Client: The target is molybdopterin converting factor subunit 1 from Bacteria, and the binder is an antibody Fv, each chain numbered straight through from its first residue.
Target: MIRIIFFAQLRESLGVGEIQWPLNQIETLESVISELQSQSEIWRRALSNQNLLMSINKEFAKPDSKVKPGDEVAFFPPVTGG
Starting VH and VL, the first parent sequence: VH: EVQLQQSGPELVQPGASVKISCKTSGYDFTKYRMHWVKQSHGKSLEWIGGIKVRTGRTSYKQSFKDKATLTVDKSSSTAYMELNSLTSEDSAVYYCATIGLAYWGQGTLVTVSA VL: DILLTQSPAILSVSPGERVSFSCRASQSVEVYLHWFQQRINGSPRLLIEYVKLSLSGIPSRFSGSGSGTDFTLTINSVESEDIADYYCQQTYNTPSTFGSGTKLEIK

In silico complex, binder last:
């Protein structure tokens, strides 16, 4: 299991701020994104932005970063300070 | 531009089989499940089953487990449903749908006559 | 299997009126409740996923609410193009199931 957090516009678009996601082996973050997108049209659209920012355990991550059981993953759009 | 194009209407005799095709375009066919839905005249929608295109793994509503067989051909981006041992109760419009149920084919009318 | 009960079977309203469609589940489906429109001779069209999240291209007059077992689809100002059957669907448990539908008529 991993904890996945969605911030800002992603939280609004998905209607949820956090989910628990099954993960039994090490996978790439891109693989996790692909599985999330496959759930529905709302998920497909929400996570399709090429400028999507992501983190693993509060450190910036890339699509090829590895995720393991117990990790905390977060997604958020690029946000500049107001 | 996601499109699902189903094969044309079928008029068949009881006891026969029919194989309905659902040709897809405009999205990554292997990423999503293909679902099949039955709609009898004047009645609601009934989920038949789904197939995970990448793996070929299927799940079925119990009442359709011995009635329907779902397959895919990745090279042609086409999903299929075969209905066997047809009876008049199988007369319906059958739909394919994908990306959850966000995109639907136009439906295939199957009529089973004596 | 989870039973979805839609009421009433037929809604008859005038253009511009607000209309609400009811969907009641036999057990909690949490937020895994979706709404469809089906016009005569048409395929089902997904309007709303997960209770209240509108798909791209769906007119803003459509909205959804509810949770658990009681769900509502609302059209805040009905237009003639809204003449259709409306279905709810749950994806909480396999098999996925649909409600019996509500037909919208415009006077």
């Amino acid at each position: 299991m991993i904890r996945i957090i969605f911030f800002a516009q992603l939280r609004e678009s998905l209607g949820v701020g956090e989910i628990q996601w099954p993960l039994n082996q090490i996978e790439t973050l891109e693989s996790v994104i692909s599985e999330l997108q496959s759930q529905s049209e709302i998920w497909r659209r929400a996570l399709s932005n090429q400028n999507l920012l992501m983190s693993i355990n509060k450190e910036f991550a890339k699509p090829d970063s590895k995720v393991k059981p117990g990790d905390e993953v977060a997604f958020f759009p690029p946000v500049t300070g107001g | 531009e996601v499109q699902l194009q189903q094969s044309g209407p079928e008029l068949v005799q009881p006891g026969a089989s029919v194989k309905i095709s659902c040709k897809t375009s405009g999205y990554d066919f292997t990423k999503y499940r293909m679902h099949w839905v039955k709609q009898s005249h004047g009645k609601s929608l009934e989920w038949i089953g789904g197939i995970k295109v990448r793996t070929g793994r299927t799940s079925y509503k119990q009442s359709f487990k011995d009635k329907a067989t779902l397959t895919v051909d990745k090279s042609s981006s086409t999903a299929y449903m075969e209905l066997n041992s047809l009876t008049s109760e199988d007369s319906a419009v059958y739909y394919c749908a994908t990306i959850g149920l966000a995109y639907w084919g136009q439906g295939t009318l199957v009529t089973v006559s004596a | 299997d989870i039973l979805l009960t839609q009421s009433p079977a037929i809604l008859s309203v005038s253009p511009g009126e607000r209309v609400s469609f009811s969907c009641r589940a036999s057990q909690s489906v949490e937020v895994y409740l979706h709404w469809f429109q089906q016009r005569i001779n048409g395929s089902p069209r997904l309007l709303i996923e997960y209770v209240k999240l509108s798909l791209s291209g769906i007119p803003s007059r459509f909205s959804g609410s509810g949770s658990g077992t009681d769900f509502t689809l609302t059209i805040n100002s009905v237009e003639s193009e809204d003449i259709a059957d409306y279905y709810c669907q749950q994806t909480y448990n396999t098999p996925s199931t649909f409600g019996s539908g509500t037909k919208l008529e415009i006077k």

Consultant: Every structure and every outcome here is computed, read from a structure prediction model's confidence in the interface, and none is measured.

Client: Take VL Y32F first. What does Tyr32 do in the parent sequence, and what happens without its hydroxyl?

Consultant: Tyr32 sits in CDR-L1 and makes no steady contact with the target. The variant ranks far worse, so the parent sequence stands. The model no longer settles on a dependable way of docking the Fv. Since Tyr32 touches nothing on the target, the contacts don't explain so large a drop.

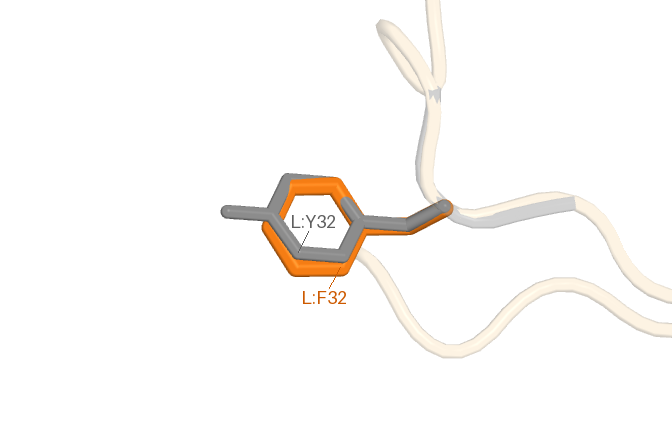
VL Y32F, with the old side chain in gray and the new one in orange; no target residue (blue) is close enough to be drawn. The close-ups each come from a single predicted structure, whose polar contacts are dashed; some don't hold up in repeat predictions, and the text doesn't count them.

Client: Next is a four-way variant: VH Y32F/G100N with VL L53F/L55F. What do those residues touch?

Consultant: VH Tyr32, in CDR-H1, packs against the target's Ser38 and Arg44. VH Gly100, in CDR-H3, only grazes Gln39 and Ser40. In CDR-L2, VL Leu53 lies against Leu14, Gly15 and Ile42, and VL Leu55 against Glu41 and Ile42.

Client: And the result?

Consultant: Predicted affinity is far lower, and the parent sequence is kept. No reliable pose comes back, so there are no new contacts to read. Bulkier phenylalanines may crowd the leucine sites, but four changes came together and none can be singled out.

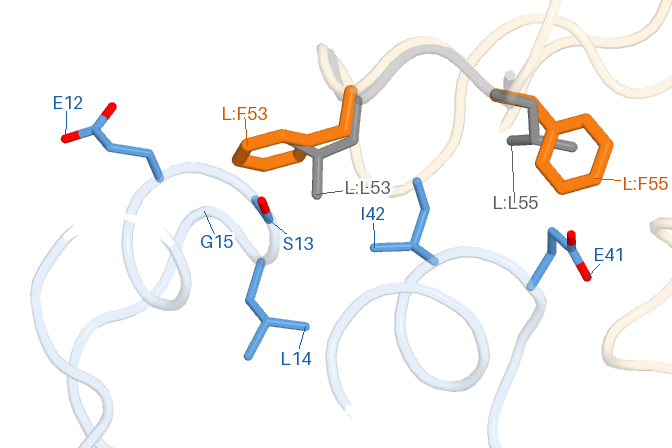
VL L53F and L55F, with target residues Glu12, Ser13, Leu14, Gly15, Glu41 and Ile42.

Client: Then VL L53Y alone. Can that CDR-L2 site, against the target's Leu14, Gly15 and Ile42, take a tyrosine?

Consultant: By the score the variant is far inferior, and leucine stays. Again the predicted docking falls apart. Here the change stands alone, so the loss belongs to it: a larger, more polar ring probably suits this small, mostly greasy patch less well than leucine.

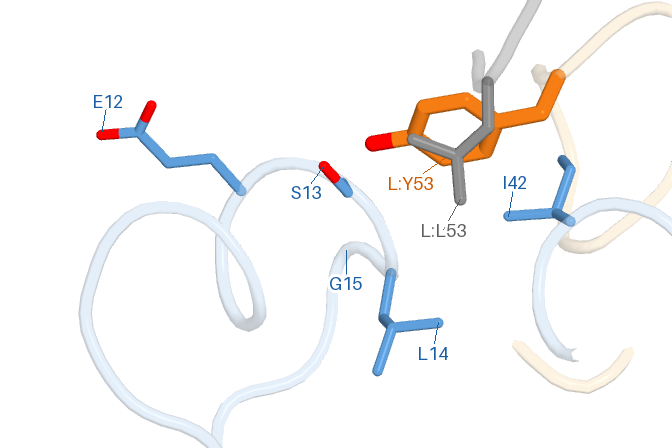
VL L53Y, with target residues Glu12, Ser13, Leu14, Gly15 and Ile42.

Client: What about VL E49Q, nearly the same size but without the charge?

Consultant: Glu49 is a framework residue beside CDR-L2. Its side chain hydrogen-bonds to the target's Ser40 and to the backbone of Glu41 and Ile42, and it also packs on Ile42.

Client: Does glutamine hold all that?

Consultant: It doesn't, and the variant ranks worse, leaving the parent sequence unchanged. Gln49 keeps Ser40 but loses the bonds to the Glu41 and Ile42 backbone. VH Arg33 gains a salt bridge with the target's Glu35, yet the ranking still falls. The likely reason is that a neutral side chain hydrogen-bonds more weakly here than a charged one.

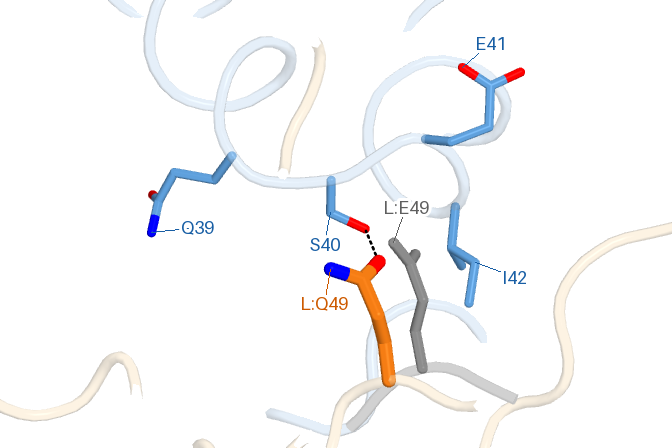
VL E49Q, with target residues Gln39, Ser40, Glu41 and Ile42.

Client: Now VH R33K with VL Y32F/Y50M/V51A. Where do these start from?

Consultant: VH Arg33 in CDR-H1, VL Tyr32 in CDR-L1 and VL Val51 in CDR-L2 have no steady target contact. VL Tyr50, also in CDR-L2, packs on the target's Ser40 and Trp43.

Client: How does the set fare?

Consultant: It ranks better, and all four changes pass into the new parent sequence. The pose shifts. VH Lys33 now forms a salt bridge with Glu35, as does VH Lys52, which was there all along. VL Phe32 packs among Ile19, Trp21, Gln39 and Trp43, while Met50 keeps the contacts of Tyr50 and Ala51 still touches nothing. VH Lys31 gives up Ser34 and Gln37. An aromatic ring among tryptophans and new charge pairs plausibly help, though the credit can't be divided, and Y32F on its own fared badly in the earlier sequence.

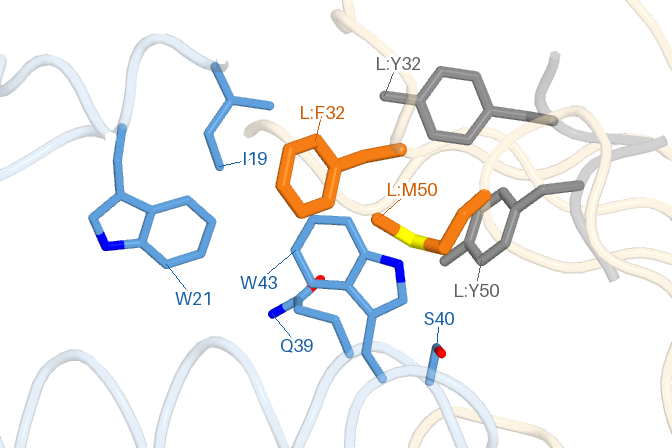
VL Y50M and Y32F, with target residues Ile19, Trp21, Gln39, Ser40 and Trp43.

Client: Does VL E30Y, in CDR-L1, help or hurt?

Consultant: Glu30 packs on the target's Ile19 and Gln20, and its side chain hydrogen-bonds to the Gln20 backbone. With tyrosine there, predicted affinity is lower, and Glu30 stays. Tyr30 finds no steady contact, and small packing gains elsewhere don't make up for it. Losing the charged group that held the Gln20 backbone is the likely cost.

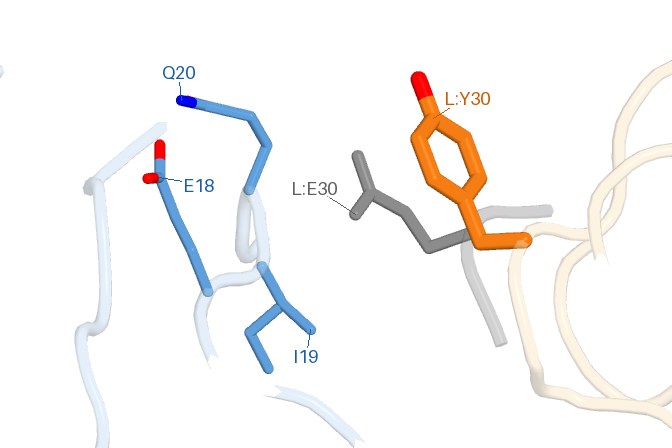
VL E30Y, with target residues Glu18, Ile19 and Gln20.

Client: Consider VH Y32N. In the current parent sequence, what would be given up?

Consultant: Both a hydrogen bond to the target's Arg44 and packing against it.

Client: So what does the smaller side chain do to the ranking?

Consultant: The variant is superior by the score and becomes the parent sequence. Asn32 hardly reaches Arg44, while neighbouring VH Lys33 now packs on Ser38 as well. One extra contact for two lost doesn't really account for the gain; perhaps the smaller residue leaves its neighbour more room.

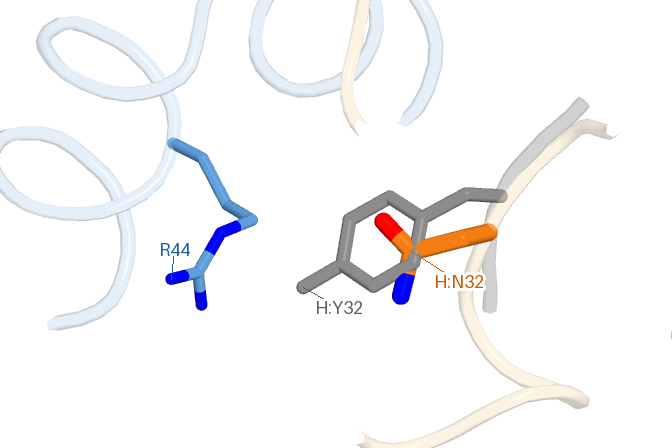
VH Y32N, with target residue Arg44.

Client: Back to VL position 32, with F32R. Phe32 packs on Ile19, Trp21, Gln39 and Trp43. Could a long, charged side chain cover the same ground?

Consultant: Not according to the model: the variant ranks worse, and Phe32 is retained. Arg32 touches only Trp21. VL Glu30 also loses its bond to the Gln20 backbone, although VH Tyr103 gains a hydrogen bond to the target's Glu41. A positive charge is probably a poor match for this largely hydrophobic, aromatic surface.

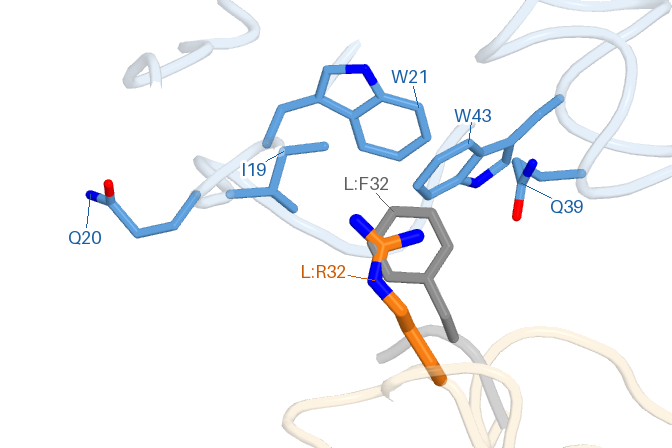
VL F32R, with target residues Ile19, Gln20, Trp21, Gln39 and Trp43.

Client: And VL H34T, also in CDR-L1?

Consultant: His34 makes only marginal contact with the target's Gln39. Even so, predicted affinity is lower with threonine, and the histidine remains. Thr34 has no steady contact, while VL Met50 picks up packing on Gln39. So little changes at the interface that the contacts leave the drop unexplained.

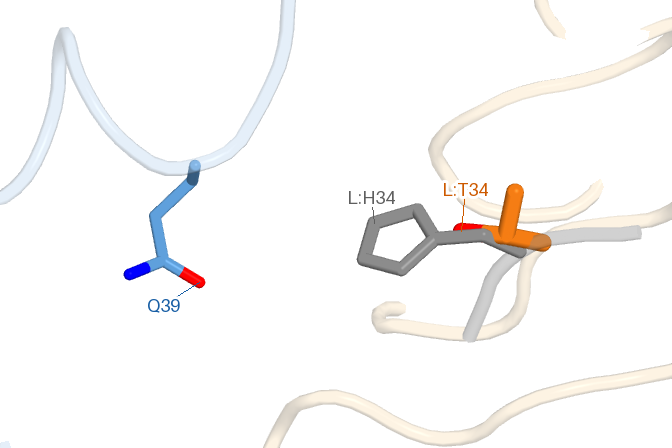
VL H34T, with target residue Gln39.

Client: Suppose VL Phe32 takes the opposite charge, as F32E. It would face the same Ile19, Trp21, Gln39 and Trp43.

Consultant: That ranks far worse, and the parent sequence keeps its phenylalanine. The model can't place this variant with any assurance. A negative charge among hydrophobic and aromatic neighbours likely pays for lost water without a partner in return.

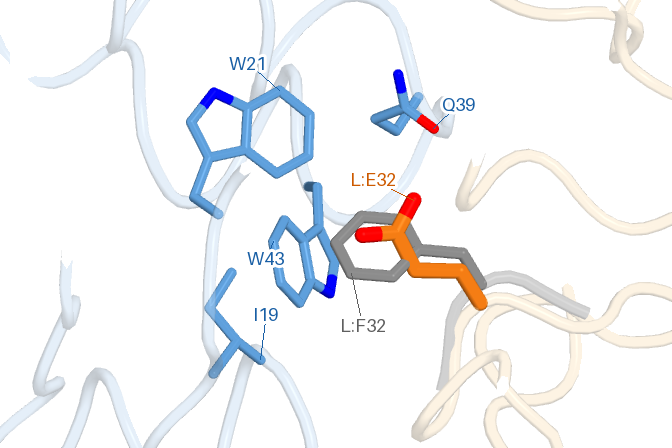
VL F32E, with target residues Ile19, Trp21, Gln39 and Trp43.

Client: Turn to CDR-L3 and VL T91N. What does Thr91 offer?

Consultant: A single hydrogen bond to the side chain of the target's Gln39.

Client: Is asparagine any different?

Consultant: Very much so: the variant ranks far better and is the new parent sequence. Asn91 bonds to the Gln39 side chain and to its backbone too. Elsewhere, VH Tyr103 gains a hydrogen bond to Glu41, VL Glu49 packs on Ile42 and VL Met50 on Gln39. The amide, with more hydrogen-bonding capacity than a hydroxyl, probably grips Gln39 more fully.

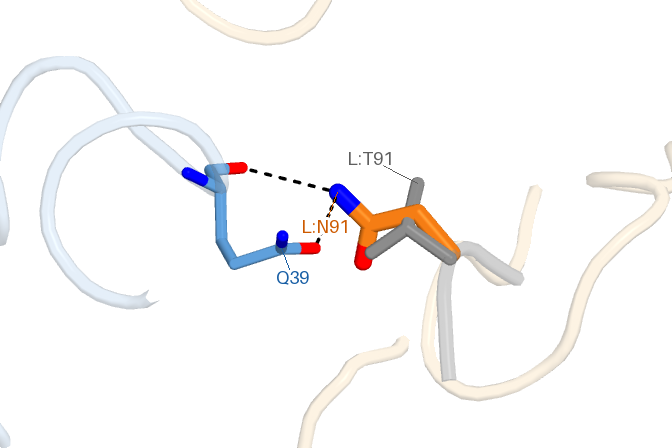
VL T91N, with target residue Gln39.

Client: Next, VH R57L with VL V31Y/M50F/L55F. What is at stake?

Consultant: VH Arg57, in CDR-H2, has a salt bridge with the target's Glu35. VL Val31, in CDR-L1, packs on Val16. In CDR-L2, Met50 covers Gln39, Ser40 and Trp43, and Leu55 lies on Glu41 and Ile42.

Client: Does the variant hold up?

Consultant: By the score it is far inferior, and nothing is carried forward. The predicted pose is lost. Removing the charge that pairs with Glu35 may contribute, as may the added bulk in VL, but the four effects can't be separated.

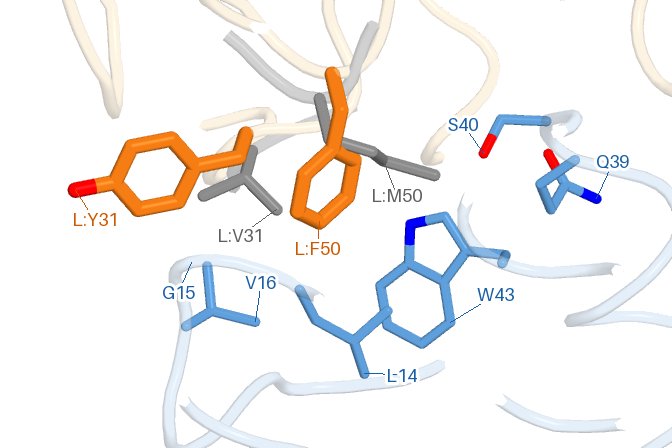
VL M50F and V31Y, with target residues Leu14, Gly15, Val16, Gln39, Ser40 and Trp43.

Client: Another set: VH N32D/I99L with VL F32M/E49I. What do the present residues do?

Consultant: VH Asn32 barely meets the target's Arg44, and VH Ile99, in CDR-H3, packs on Glu41 and Arg44. VL Phe32 sits among Ile19, Trp21, Gln39 and Trp43. VL Glu49 bonds to Ser40 and to the backbone of Glu41 and Ile42, and packs on all three.

Client: And with all four replaced?

Consultant: Predicted affinity is far lower, so the parent sequence is unchanged. No trustworthy pose emerges. Isoleucine cannot make the side-chain hydrogen bonds of Glu49, which is a plausible part of the loss, but no single change can be blamed.

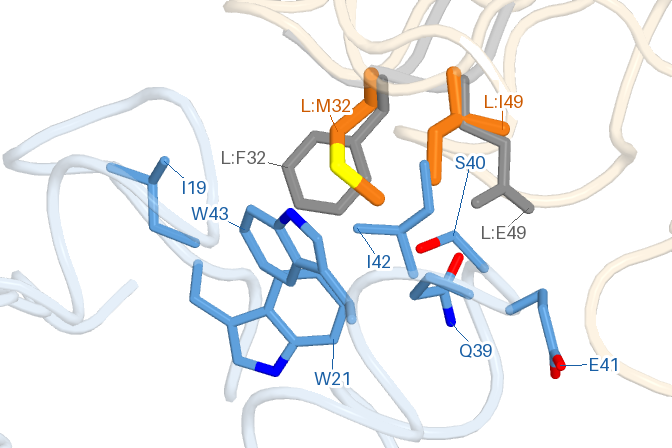
VL F32M and E49I, with target residues Ile19, Trp21, Gln39, Ser40, Glu41, Ile42 and Trp43.

Client: Then VL Y92P, in CDR-L3. What is Tyr92's part?

Consultant: Its side chain hydrogen-bonds to the backbone of the target's Gln20, and it packs on Pro22. The proline variant ranks worse, and tyrosine stays. Pro92 rests on Trp21 and Gln39 instead, and VL Met50 loses Ser40. Proline's side chain has no hydrogen-bonding group, so the link to Gln20 probably matters more than the packing gained.

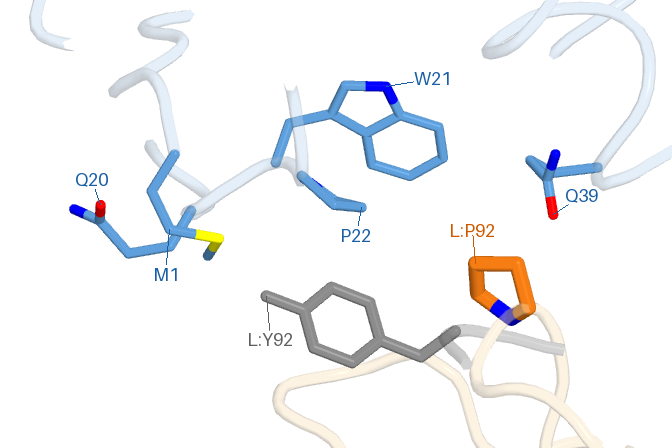
VL Y92P, with target residues Met1, Gln20, Trp21, Pro22 and Gln39.

Client: What of four VL changes at once, E30S/L55P/N91S/Y92K?

Consultant: Glu30 and Tyr92 both bond to the Gln20 backbone, with packing on Ile19 and Gln20 for the first and on Pro22 for the second. Leu55 packs on Glu41 and Ile42, and Asn91 holds Gln39 by side chain and backbone.

Client: Can the replacements keep any of it?

Consultant: Hardly any, and the variant ranks far worse, so all four are dropped. Ser30, Pro55 and Ser91 make only faint contact with Ile19, Ile42 and Gln39 in turn, and Lys92 makes none. VL Glu49 also loses its bond to Ser40. Shorter or mismatched side chains seem to give up the polar anchors together, with no way to apportion the damage.

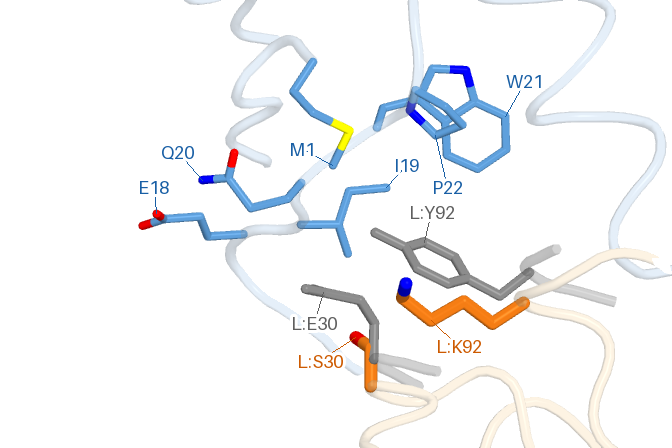
VL E30S and Y92K, with target residues Met1, Glu18, Ile19, Gln20, Trp21 and Pro22.

Client: Finally for CDR-H1, VH K33Y. Lys33 has a salt bridge with the target's Glu35 and packs on Ser38. Is the charge essential?

Consultant: Apparently not: the variant ranks level with the parent sequence, which therefore keeps its lysine. Tyr33 hydrogen-bonds to Glu35 and packs on both Glu35 and Ser38. A neutral hydrogen bond plus extra packing seems to offset the lost charge pair.

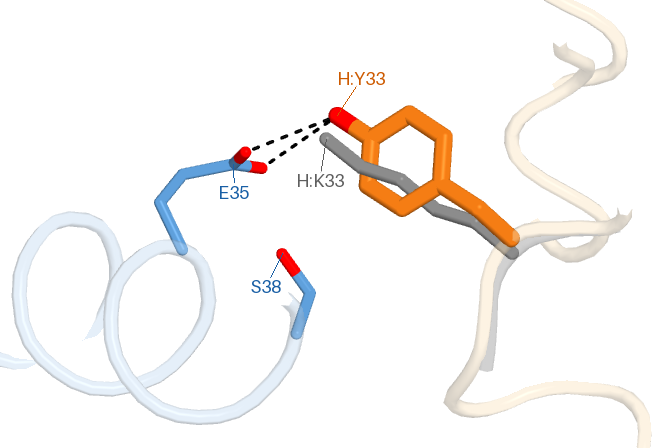
VH K33Y, with target residues Glu35 and Ser38.

Client: Which sequence stands best overall?

Consultant: The one carrying VH Y32N/R33K and VL Y32F/Y50M/V51A/T91N, which ranks far better than the start.
Best VH and VL: VH: EVQLQQSGPELVQPGASVKISCKTSGYDFTKNKMHWVKQSHGKSLEWIGGIKVRTGRTSYKQSFKDKATLTVDKSSSTAYMELNSLTSEDSAVYYCATIGLAYWGQGTLVTVSA VL: DILLTQSPAILSVSPGERVSFSCRASQSVEVFLHWFQQRINGSPRLLIEMAKLSLSGIPSRFSGSGSGTDFTLTINSVESEDIADYYCQQNYNTPSTFGSGTKLEIK

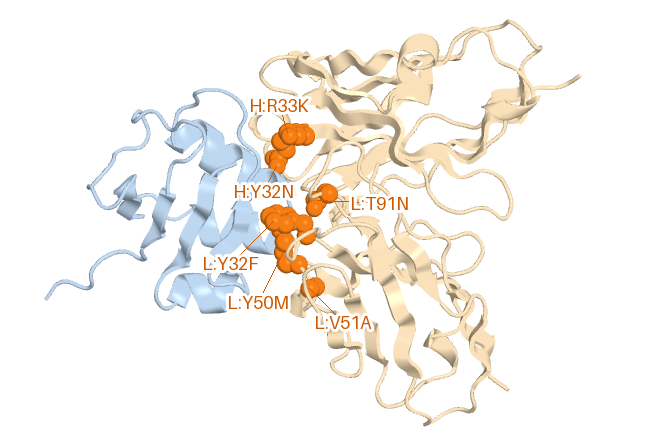
The whole final complex, target in pale blue and binder in pale orange, with the side chains that differ from the start as orange spheres.

Client: So what does this target want from a binder?

Consultant: The predictions favor a VL that combines polar anchors with snug hydrophobic contacts. Asn91 on Gln39 is the clearest gain. Glu30 and Tyr92 hold the Gln20 backbone, and Glu49 holds Ser40 and the backbone of Glu41 and Ile42; each loses rank when replaced singly. Position 32 favors phenylalanine against Ile19, Trp21 and Trp43 in the final setting, and either charge there is to be avoided. Leucine suits position 53, where tyrosine fails; leucine at 55 looks sensible too, but was only changed alongside others. Methionine at 50 fits Ser40 and Trp43, with the same caveat.

On VH, the target's acidic Glu35 attracts Lys33, Lys52 and Arg57, though tyrosine serves equally well at 33, and Arg57 was never tested alone. At 32, asparagine is preferred to tyrosine for reasons the contacts don't settle. What to avoid, then, is charge against the tryptophans, extra bulk at VL Leu53, and the loss of side chains that hold the target's backbone.